# Fitting an antibody to a charged and hydrophobic patch

The target is a reductase C-terminal domain-containing protein from Caballeronia arvi, and its site poses a problem of mixed chemistry. Along one short stretch, an arginine and two aspartates alternate with hydrophobic side chains, followed by a glycine-rich turn. A binder must cover the greasy parts while replacing the water it strips from the polar ones.

Target: MAGIPRAGDAVFARTSPEDSGATVLHVRGDLLVGVETINRPRNFLLARTAINRGQRLDVDLFGQGAQPLNAALL

Starting antibody Fv: VH: QVQLQQSGPGLVKPSQTLSLTCGISGDSITASLAYWNWLRQSPSRGLEWLGRTIYVNSWRNDYAVSMKSRITINPDTSRNQFSLQLNSVTPEDTAVYYCARTLFFSVGGVIVREEVWGRGTLVTVSS VL: QSVLTQPPSASGTPGQRVTISCSGSSSNIGSFNVNWYQQVPGKPPKLLIYYNNKRASGVSDRFSGSKSGTSASLAISGLQSEDEADYYCEAYDSSLKAWVFGGGTKLTVL

Folding the sequences together gives this model.
């Protein structure tokens, strides 16, 4: 996990049954405030960088079933 | 509440530039979590998303690949409006054009989506 | 041709349940959320469903959405005369880098 999520933050999760991969994003509004991954090291690195830079997430795009995280970062 | 007021000419000649403006009342164009869209609708092509502008520390534009070579969306914070320019129009660009705001916000850990649409502007491309 | 395929028409009688299908591909519905819009003639589209199955504010619980694989469905239960409208599905497409719509379904209430 990277970041400091709080109670009341929204959670977006994406899973892949084929390789048991998962990405869970914690957002406050559209501000990315936390990330948890299983078997998704690129998403973890992208999200950690985005959290440190205060980048925002396209919550319209990412929601359920979004493509790679870098496509949803604003 | 928030309202969108569209303006612009309804008739444009082929090869010219289509220009439309969407004025915003009841909220700021720089409001957090707002996405400012242009769309169009015609009998032959149906509903089409053209592009959007988003304020994220600075303005970011995303355009449909099919439109990318001809489209520009310009936010204007001083007038609280955003515009569409579509270059080199043909009769196939004849449509009702819409501006729309998509807003996302959190309620109890759940993201809620709201939309406001302009009334639409019929633009005819004809000699 | 619309990227997402919907039947051009649907009908039902008051009180019945009707479904409207939306067929896409792995580059759109298979990977991204589905939204549904209602359009009454002469008015702009109105958001009904987002995130596949979440109702927009003020939308009756008679409307529901679902998604399976590369297909989505809008269901309207307890059909009423005011449900007579055009209905459109929408999803993002990664190849086109755009939100794409179905061709629309004209619902007639008999």
């Amino acid at each position: 996990m990277a970041g400091i999520p709080r109670a009341g933050d929204a959670v977006f999760a994406r899973t892949s049954p084929e390789d048991s991969g998962a990405t869970v994003l914690h957002v406050r509004g559209d501000l990315l405030v936390g990330v948890e991954t299983i078997n998704r090291p690129r998403n973890f690195l992208l999200a950690r960088t985005a959290i440190n830079r205060g980048q925002r997430l396209d919550v319209d795009l990412f929601g359920q079933g979004a493509q790679p995280l870098n496509a949803a970062l604003l | 509440q928030v309202q969108l007021q569209q303006s612009g000419p309804g008739l444009v000649k082929p090869s010219q530039t289509l220009s439309l403006t969407c004025g915003i009342s009841g909220d700021s164009i720089t409001a957090s979590l707002a996405y400012w869209n242009w769309l169009r609708q015609s009998p032959s092509r149906g509903l089409e998303w053209l592009g959007r502008t988003i304020y994220v520390n600075s303005w970011r534009n995303d355009y449909a690949v099919s439109m990318k070579s001809r489209i520009t969306i310009n936010p204007d914070t001083s007038r609280n409006q955003f515009s569409l320019q579509l270059n080199s129009v043909t009769p196939e660009d004849t449509a009702v054009y819409y501006c729309a705001r998509t807003l996302f916000f959190s309620v109890g850990g759940v993201i809620v989506r709201e939309e406001v649409w302009g009334r639409g502007t019929l633009v005819t491309v004809s000699s | 041709q619309s990227v997402l395929t919907q039947p051009p028409s649907a009908s039902g009688t008051p009180g019945q349940r009707v479904t409207i299908s939306c067929s896409g591909s792995s580059s759109n519905i298979g990977s991204f959320n589905v939204n549904w819009y209602q359009q009454v003639p002469g008015k702009p589209p109105k958001l009904l469903i987002y995130y596949n199955n979440k109702r927009a504010s003020g939308v009756s619980d008679r409307f529901s959405g679902s998604k399976s694989g590369t297909s989505a469905s809008l269901a309207i239960s307890g059909l009423q005369s005011e449900d007579e409208a055009d209905y459109y599905c929408e999803a993002y497409d990664s190849s086109l880098k755009a939100w794409v719509f179905g061709g629309g379904t004209k619902l007639t209430v008999l």

Every structure and outcome discussed here comes from computation, not measurement. Antibody residues are marked HC (heavy chain) or LC (light chain) and numbered sequentially along each chain; unmarked residues belong to the target. Each candidate is built from the working design, the best one so far.

## CDR-H3 and the target's strand

The first candidate, HC V110K, replaces a valine that has no steady contact with the target. Predicted binding is essentially unchanged relative to the working design. The lysine only grazes Ala10, so its charge probably has little to act on, and the valine stays.

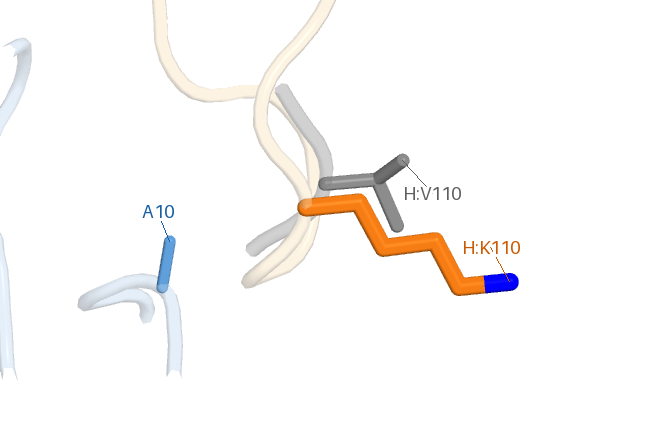
HC V110K near Ala10, with the old side chain in gray, the new one in orange and the target in blue. The close-ups each come from a single predicted structure, whose polar contacts are dashed; the text goes by what most predictions agree on, which may be fewer bonds.

Next door, HC G109L replaces a glycine whose backbone hydrogen-bonds to that of Gly8. This candidate is predicted to be on par with the working design. The leucine pairs with the Val11 backbone instead, and HC Tyr55 loses its hydrogen bond to Arg56. Backbone pairing needs no particular side chain, which may explain the tolerance. The glycine stays.

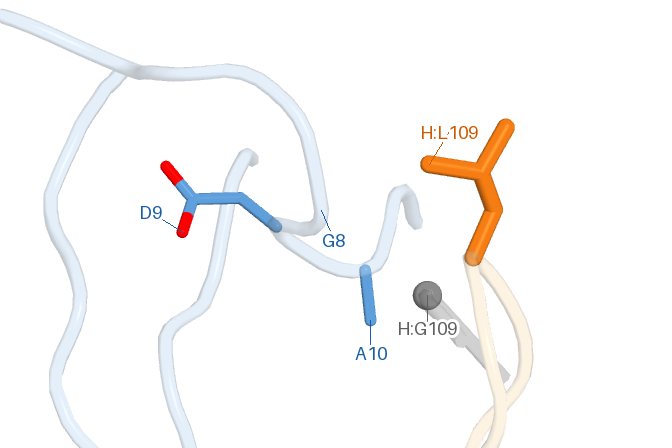
HC G109L beside Gly8, Asp9 and Ala10.

## Around the aspartates

Consider HC R52Y, HC I111Y and HC R113K together. HC Arg52 and HC Arg113 form salt bridges with Asp58 and Asp60, respectively, while HC Ile111 packs against Ala10 and Phe12. Relative to the working design, predicted affinity is lowered, and the changes are dropped. No reliable pose emerges. Tyrosine cannot offset an aspartate's charge, and lysine offers fewer hydrogen bonds than arginine, but the bulkier ring at HC 111 could also be responsible.

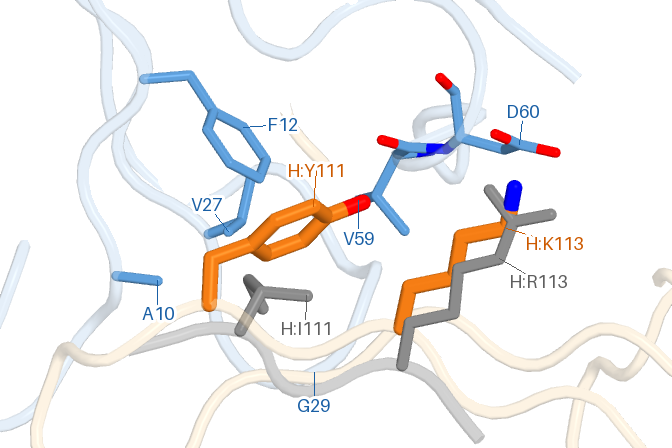
HC I111Y and HC R113K laid onto the earlier design's pose, with Ala10, Phe12, Val27, Gly29, Val59 and Asp60.

Another candidate pairs HC R52W, at the arginine bridging to Asp58, with LC N33E, at an asparagine resting against Gln64. Predicted binding is weakened, so neither is kept. Again the model cannot place the antibody with confidence. Removing a positive charge and adding a negative one plausibly suits this acidic stretch poorly, though the two effects cannot be separated.

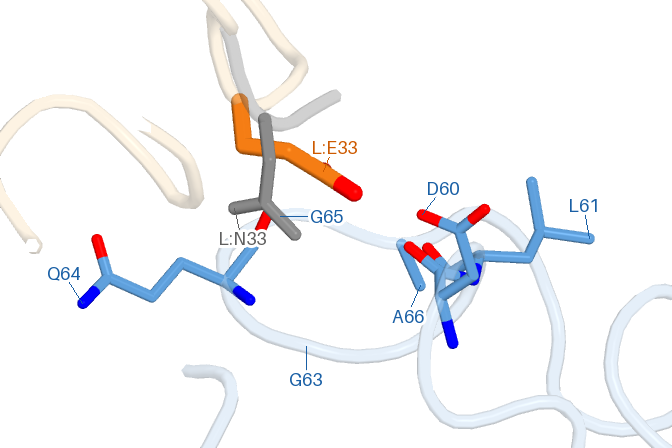
LC N33E laid onto the earlier design's pose, with Asp60, Leu61 and Gly63 through Ala66.

HC I54F replaces an isoleucine that just brushes Leu74, and its companion, HC F104L, replaces a ring lying against Val59 and Asp60. The result is predicted to be a better binder and becomes the working design. HC Phe54 packs against Asp58 and Leu74, while HC Leu104 keeps the old ring's partners. HC Leu33 now reaches Val59, and HC Tyr35 rests on Asp60 and hydrogen-bonds to its backbone. Hydrogen bonds to Gly8, Arg56 and Val59 are lost from HC Gly109, HC Tyr55 and LC Tyr51, respectively. Redistributing bulk may let the loops sit closer, but the credit belongs to the pair.

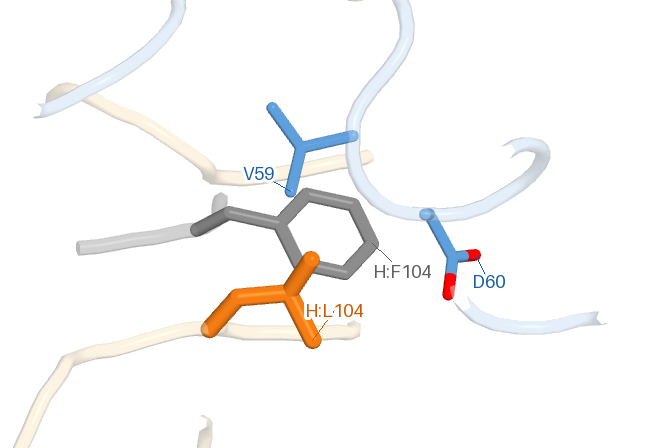
HC F104L beside Val59 and Asp60.

Consider HC Y35R, HC G109E and LC F32W. In the working design, the tyrosine hydrogen-bonds to the backbone of Val59 and Asp60, the glycine pairs with Val11, and the phenylalanine covers Gln64, Gly65 and Ala66. Predicted affinity is sharply lowered, and all three are discarded. Without a dependable pose, the cause is uncertain. Even beside aspartates, arginine may be a poor substitute for a ring that both packs and bonds to backbone.

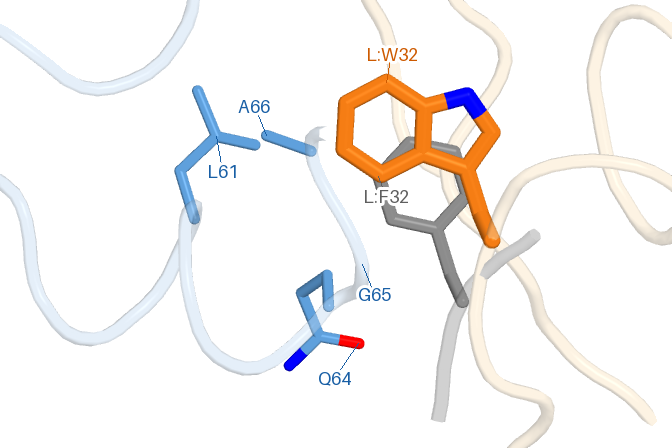
LC F32W with Leu61, Gln64, Gly65 and Ala66.

## The glutamine turn and the Arg56 flank

HC L103R and HC F105T alter residues with no steady target contact, and the accompanying LC F32L alters the ring over Gln64 to Ala66. Predicted binding is improved, and all three enter the working design. The new HC residues still make no lasting contact. LC Leu32 covers the same stretch as before, and LC Asn35 gains a hydrogen bond to Gln64. A smaller side chain may let the turn approach more closely, although the HC changes could act indirectly through loop shape.

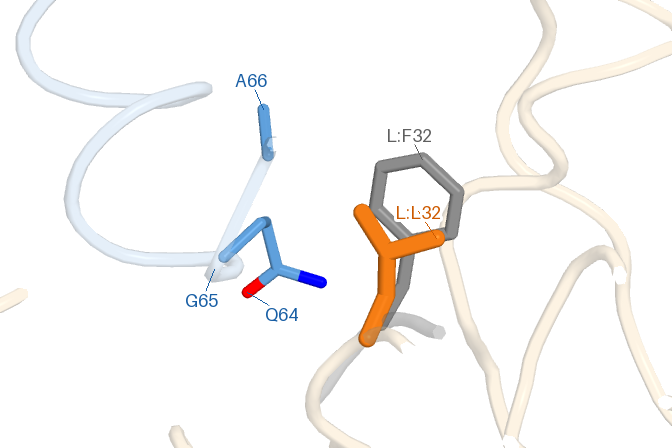
LC F32L with Gln64, Gly65 and Ala66, the old binder laid onto the new pose.

HC N57S shortens an asparagine that leans on Arg56. This candidate is predicted to bind better than the working design and replaces it. The serine keeps the packing and adds a hydrogen bond to Arg56, while HC Tyr35 gains contact with Asp58. Here a single change earns the credit, probably because the short side chain puts its hydroxyl where the arginine can donate to it.

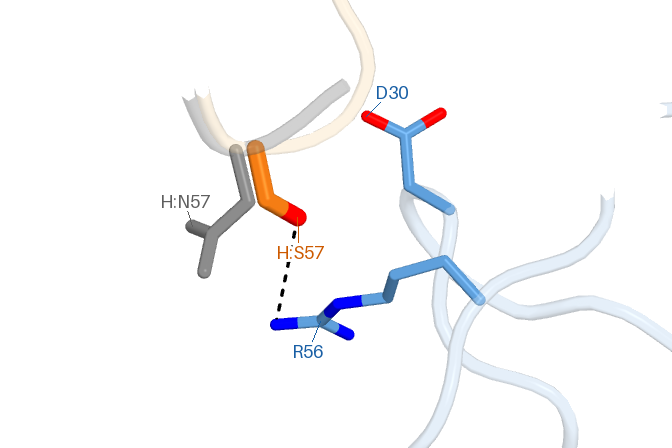
HC N57S near Asp30 and Arg56.

Consider HC Y35L, HC F54I and HC S57V. The tyrosine now hydrogen-bonds to Asp58 as well as the Val59 and Asp60 backbone, the phenylalanine packs against Leu74, and the serine bonds to Arg56. Predicted affinity falls far below that of the working design, which stands. No convincing complex is found. The aliphatic replacements remove both hydroxyls and shrink the side chain facing Leu74, and any of these losses could contribute.

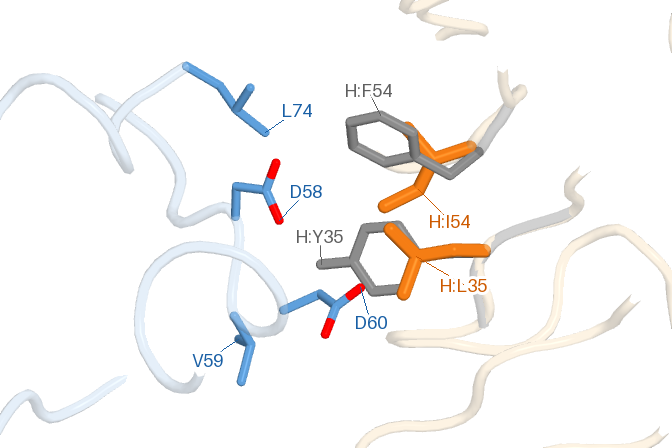
HC Y35L and HC F54I laid onto the earlier design's pose, with Asp58, Val59, Asp60 and Leu74.

## The light-chain loops and CDR-H3

LC A56P alters a CDR-L2 alanine with no steady target contact. Predicted binding is about the same, and the change is not adopted. The proline also stays clear of the target, and the loss of HC Ile111's contact with Val59 appears to cost little.

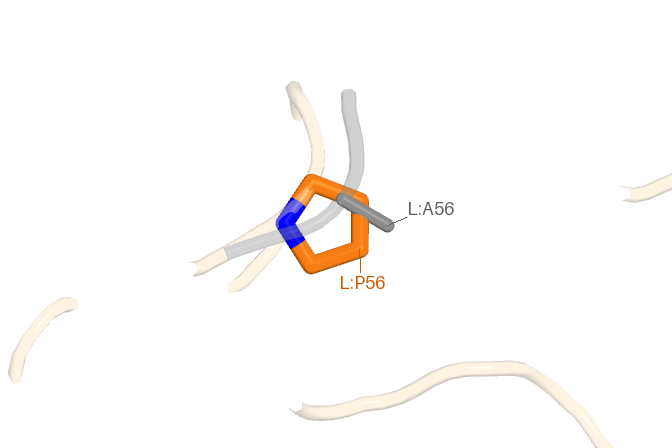
LC A56P, with no target residue close enough to draw.

The next candidate combines HC I111L, LC N33S and LC Y51F. The isoleucine packs against Phe12, Val59 and Phe62, the asparagine hydrogen-bonds with Gly63 and Gln64, and the tyrosine lies against those same two residues. It is predicted to be a much poorer binder and is set aside. HC Leu111 misses Phe62, LC Ser33 keeps only part of the hydrogen-bond network, and LC Phe51 packs as before. Elsewhere, HC Arg52 loses a salt bridge to Asp60, and HC Leu33 moves from Phe12 to Gly29 and Asp30. Together, these conservative swaps seem to disturb a fit that depends on exact shape and reach.

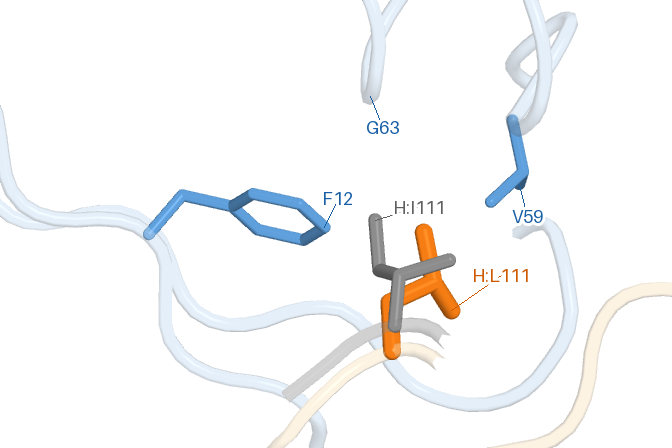
HC I111L with Phe12, Val59 and Gly63, the old binder laid onto the new pose.

Consider HC V110F, at the valine that still has no steady partner. Relative to the working design, predicted affinity is greatly lowered, so valine remains. The ring finds no partner either, yet LC Asn33 loses some hydrogen bonding with Gln64, and HC Tyr35 no longer packs on Asp58. Local contacts do not explain this. Since lysine is tolerated in the starting design, a rigid ring may distort the loop where a flexible chain does not.

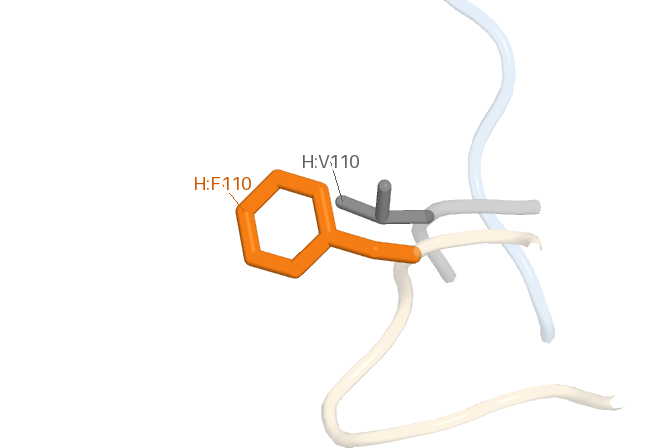
HC V110F, the old binder laid onto the new pose, with no target residue close enough to draw.

HC E115M replaces a CDR-H3 glutamate that has no lasting target contact. Predicted binding is effectively unchanged, and glutamate is retained. The methionine makes no steady contact either. HC Tyr35 again loses its packing on Asp58, which suggests that this contact alone matters little.

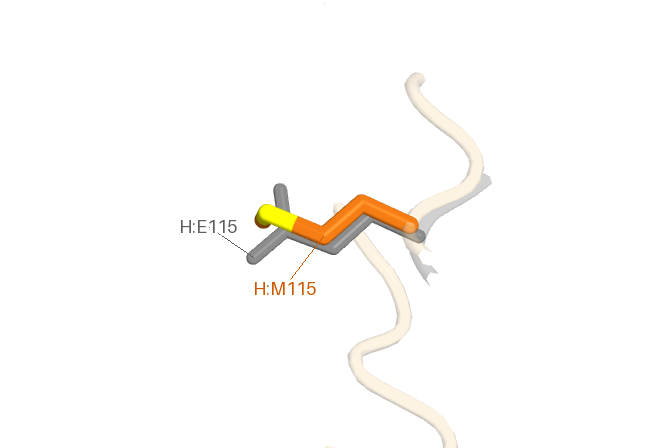
HC E115M, with no target residue close enough to draw.

## Polar contacts on either flank

HC S57K replaces the serine that packs against and hydrogen-bonds to Arg56. This candidate is expected to bind far more weakly than the working design and is dropped. The lysine still packs there, but brings a positive charge close to the arginine in place of the hydrogen bond. HC Tyr35 lets go of Asp58, and HC Leu33 leaves Phe12. Repulsion is the likely cause, consistent with neutral asparagine and serine both being accommodated.

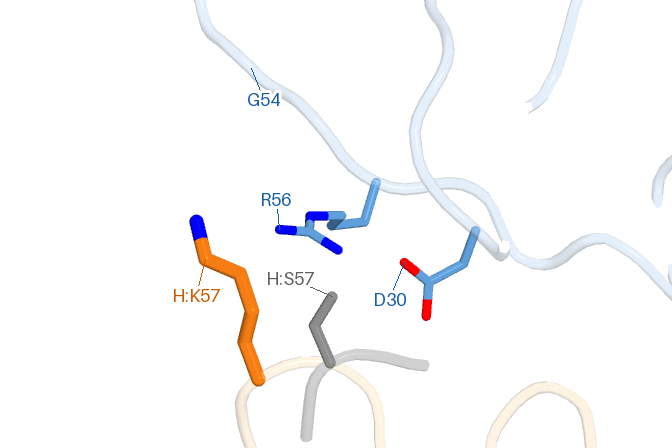
HC S57K with Asp30, Gly54 and Arg56.

Consider LC L32Y, LC N35L and LC Y51H. The leucine covers Gly65 and Ala66, the asparagine hydrogen-bonds to Gln64, and the tyrosine packs against Gly63 and Gln64. Predicted affinity is steeply lowered, and none is kept. LC Tyr32 shifts to Gln64 and Gln67, while LC Leu35 and LC His51 only skim Gln64 and Gly63, respectively. HC Tyr35 and HC Leu33 again lose Asp58 and Phe12. Loosening the hold on the turn probably shifts the heavy chain too.

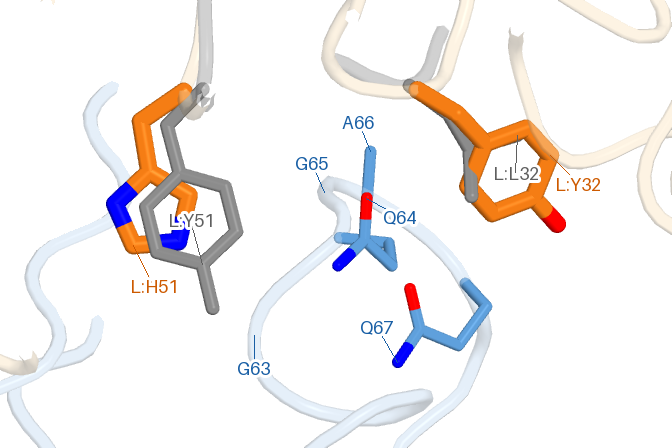
LC L32Y and LC Y51H with Gly63 through Gln67, the old binder laid onto the new pose.

## The whole interface

The best design carries HC I54F, HC N57S, HC L103R, HC F104L, HC F105T and LC F32L. Its interface is modelled with confidence, and it is predicted to bind far better than the starting antibody.

Final design: VH: QVQLQQSGPGLVKPSQTLSLTCGISGDSITASLAYWNWLRQSPSRGLEWLGRTFYVSSWRNDYAVSMKSRITINPDTSRNQFSLQLNSVTPEDTAVYYCARTRLTSVGGVIVREEVWGRGTLVTVSS VL: QSVLTQPPSASGTPGQRVTISCSGSSSNIGSLNVNWYQQVPGKPPKLLIYYNNKRASGVSDRFSGSKSGTSASLAISGLQSEDEADYYCEAYDSSLKAWVFGGGTKLTVL

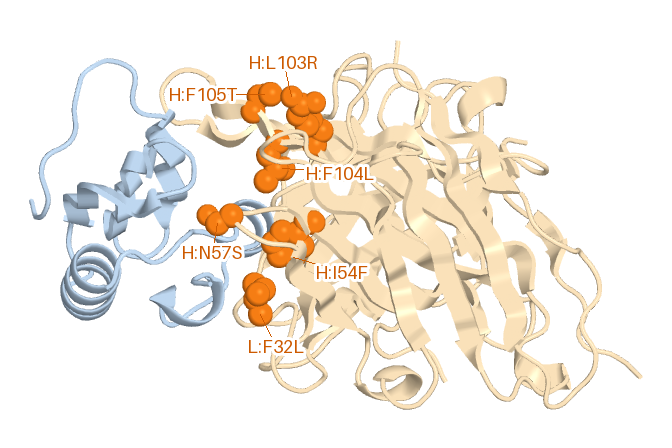
The final complex, with the target in pale blue, the binder in pale orange and side chains that differ from the start as orange spheres.

At the acidic center, the predictions favor arginines at HC 52 and HC 113 to pair with Asp58 and Asp60, and tyrosine at HC 35 to bond with Asp58 and the adjoining backbone. They favor well-fitted hydrophobic side chains around it: HC Leu33, HC Leu104 and HC Ile111 over the patch of Phe12, Val59 and Phe62, and HC Phe54 against Leu74. LC Tyr92 and LC Trp99 cover Leu61, though neither is varied. At the Gln64 turn, they favor asparagines at LC 33 and LC 35, tyrosine at LC 51 and a compact leucine at LC 32.

Most of these preferences rest on grouped changes. The clearest, from single changes, are to offer Arg56 a small, neutral hydrogen-bond acceptor at HC 57, to avoid positive charge there, and to avoid phenylalanine at HC 110, even though that position makes no steady contact with the target.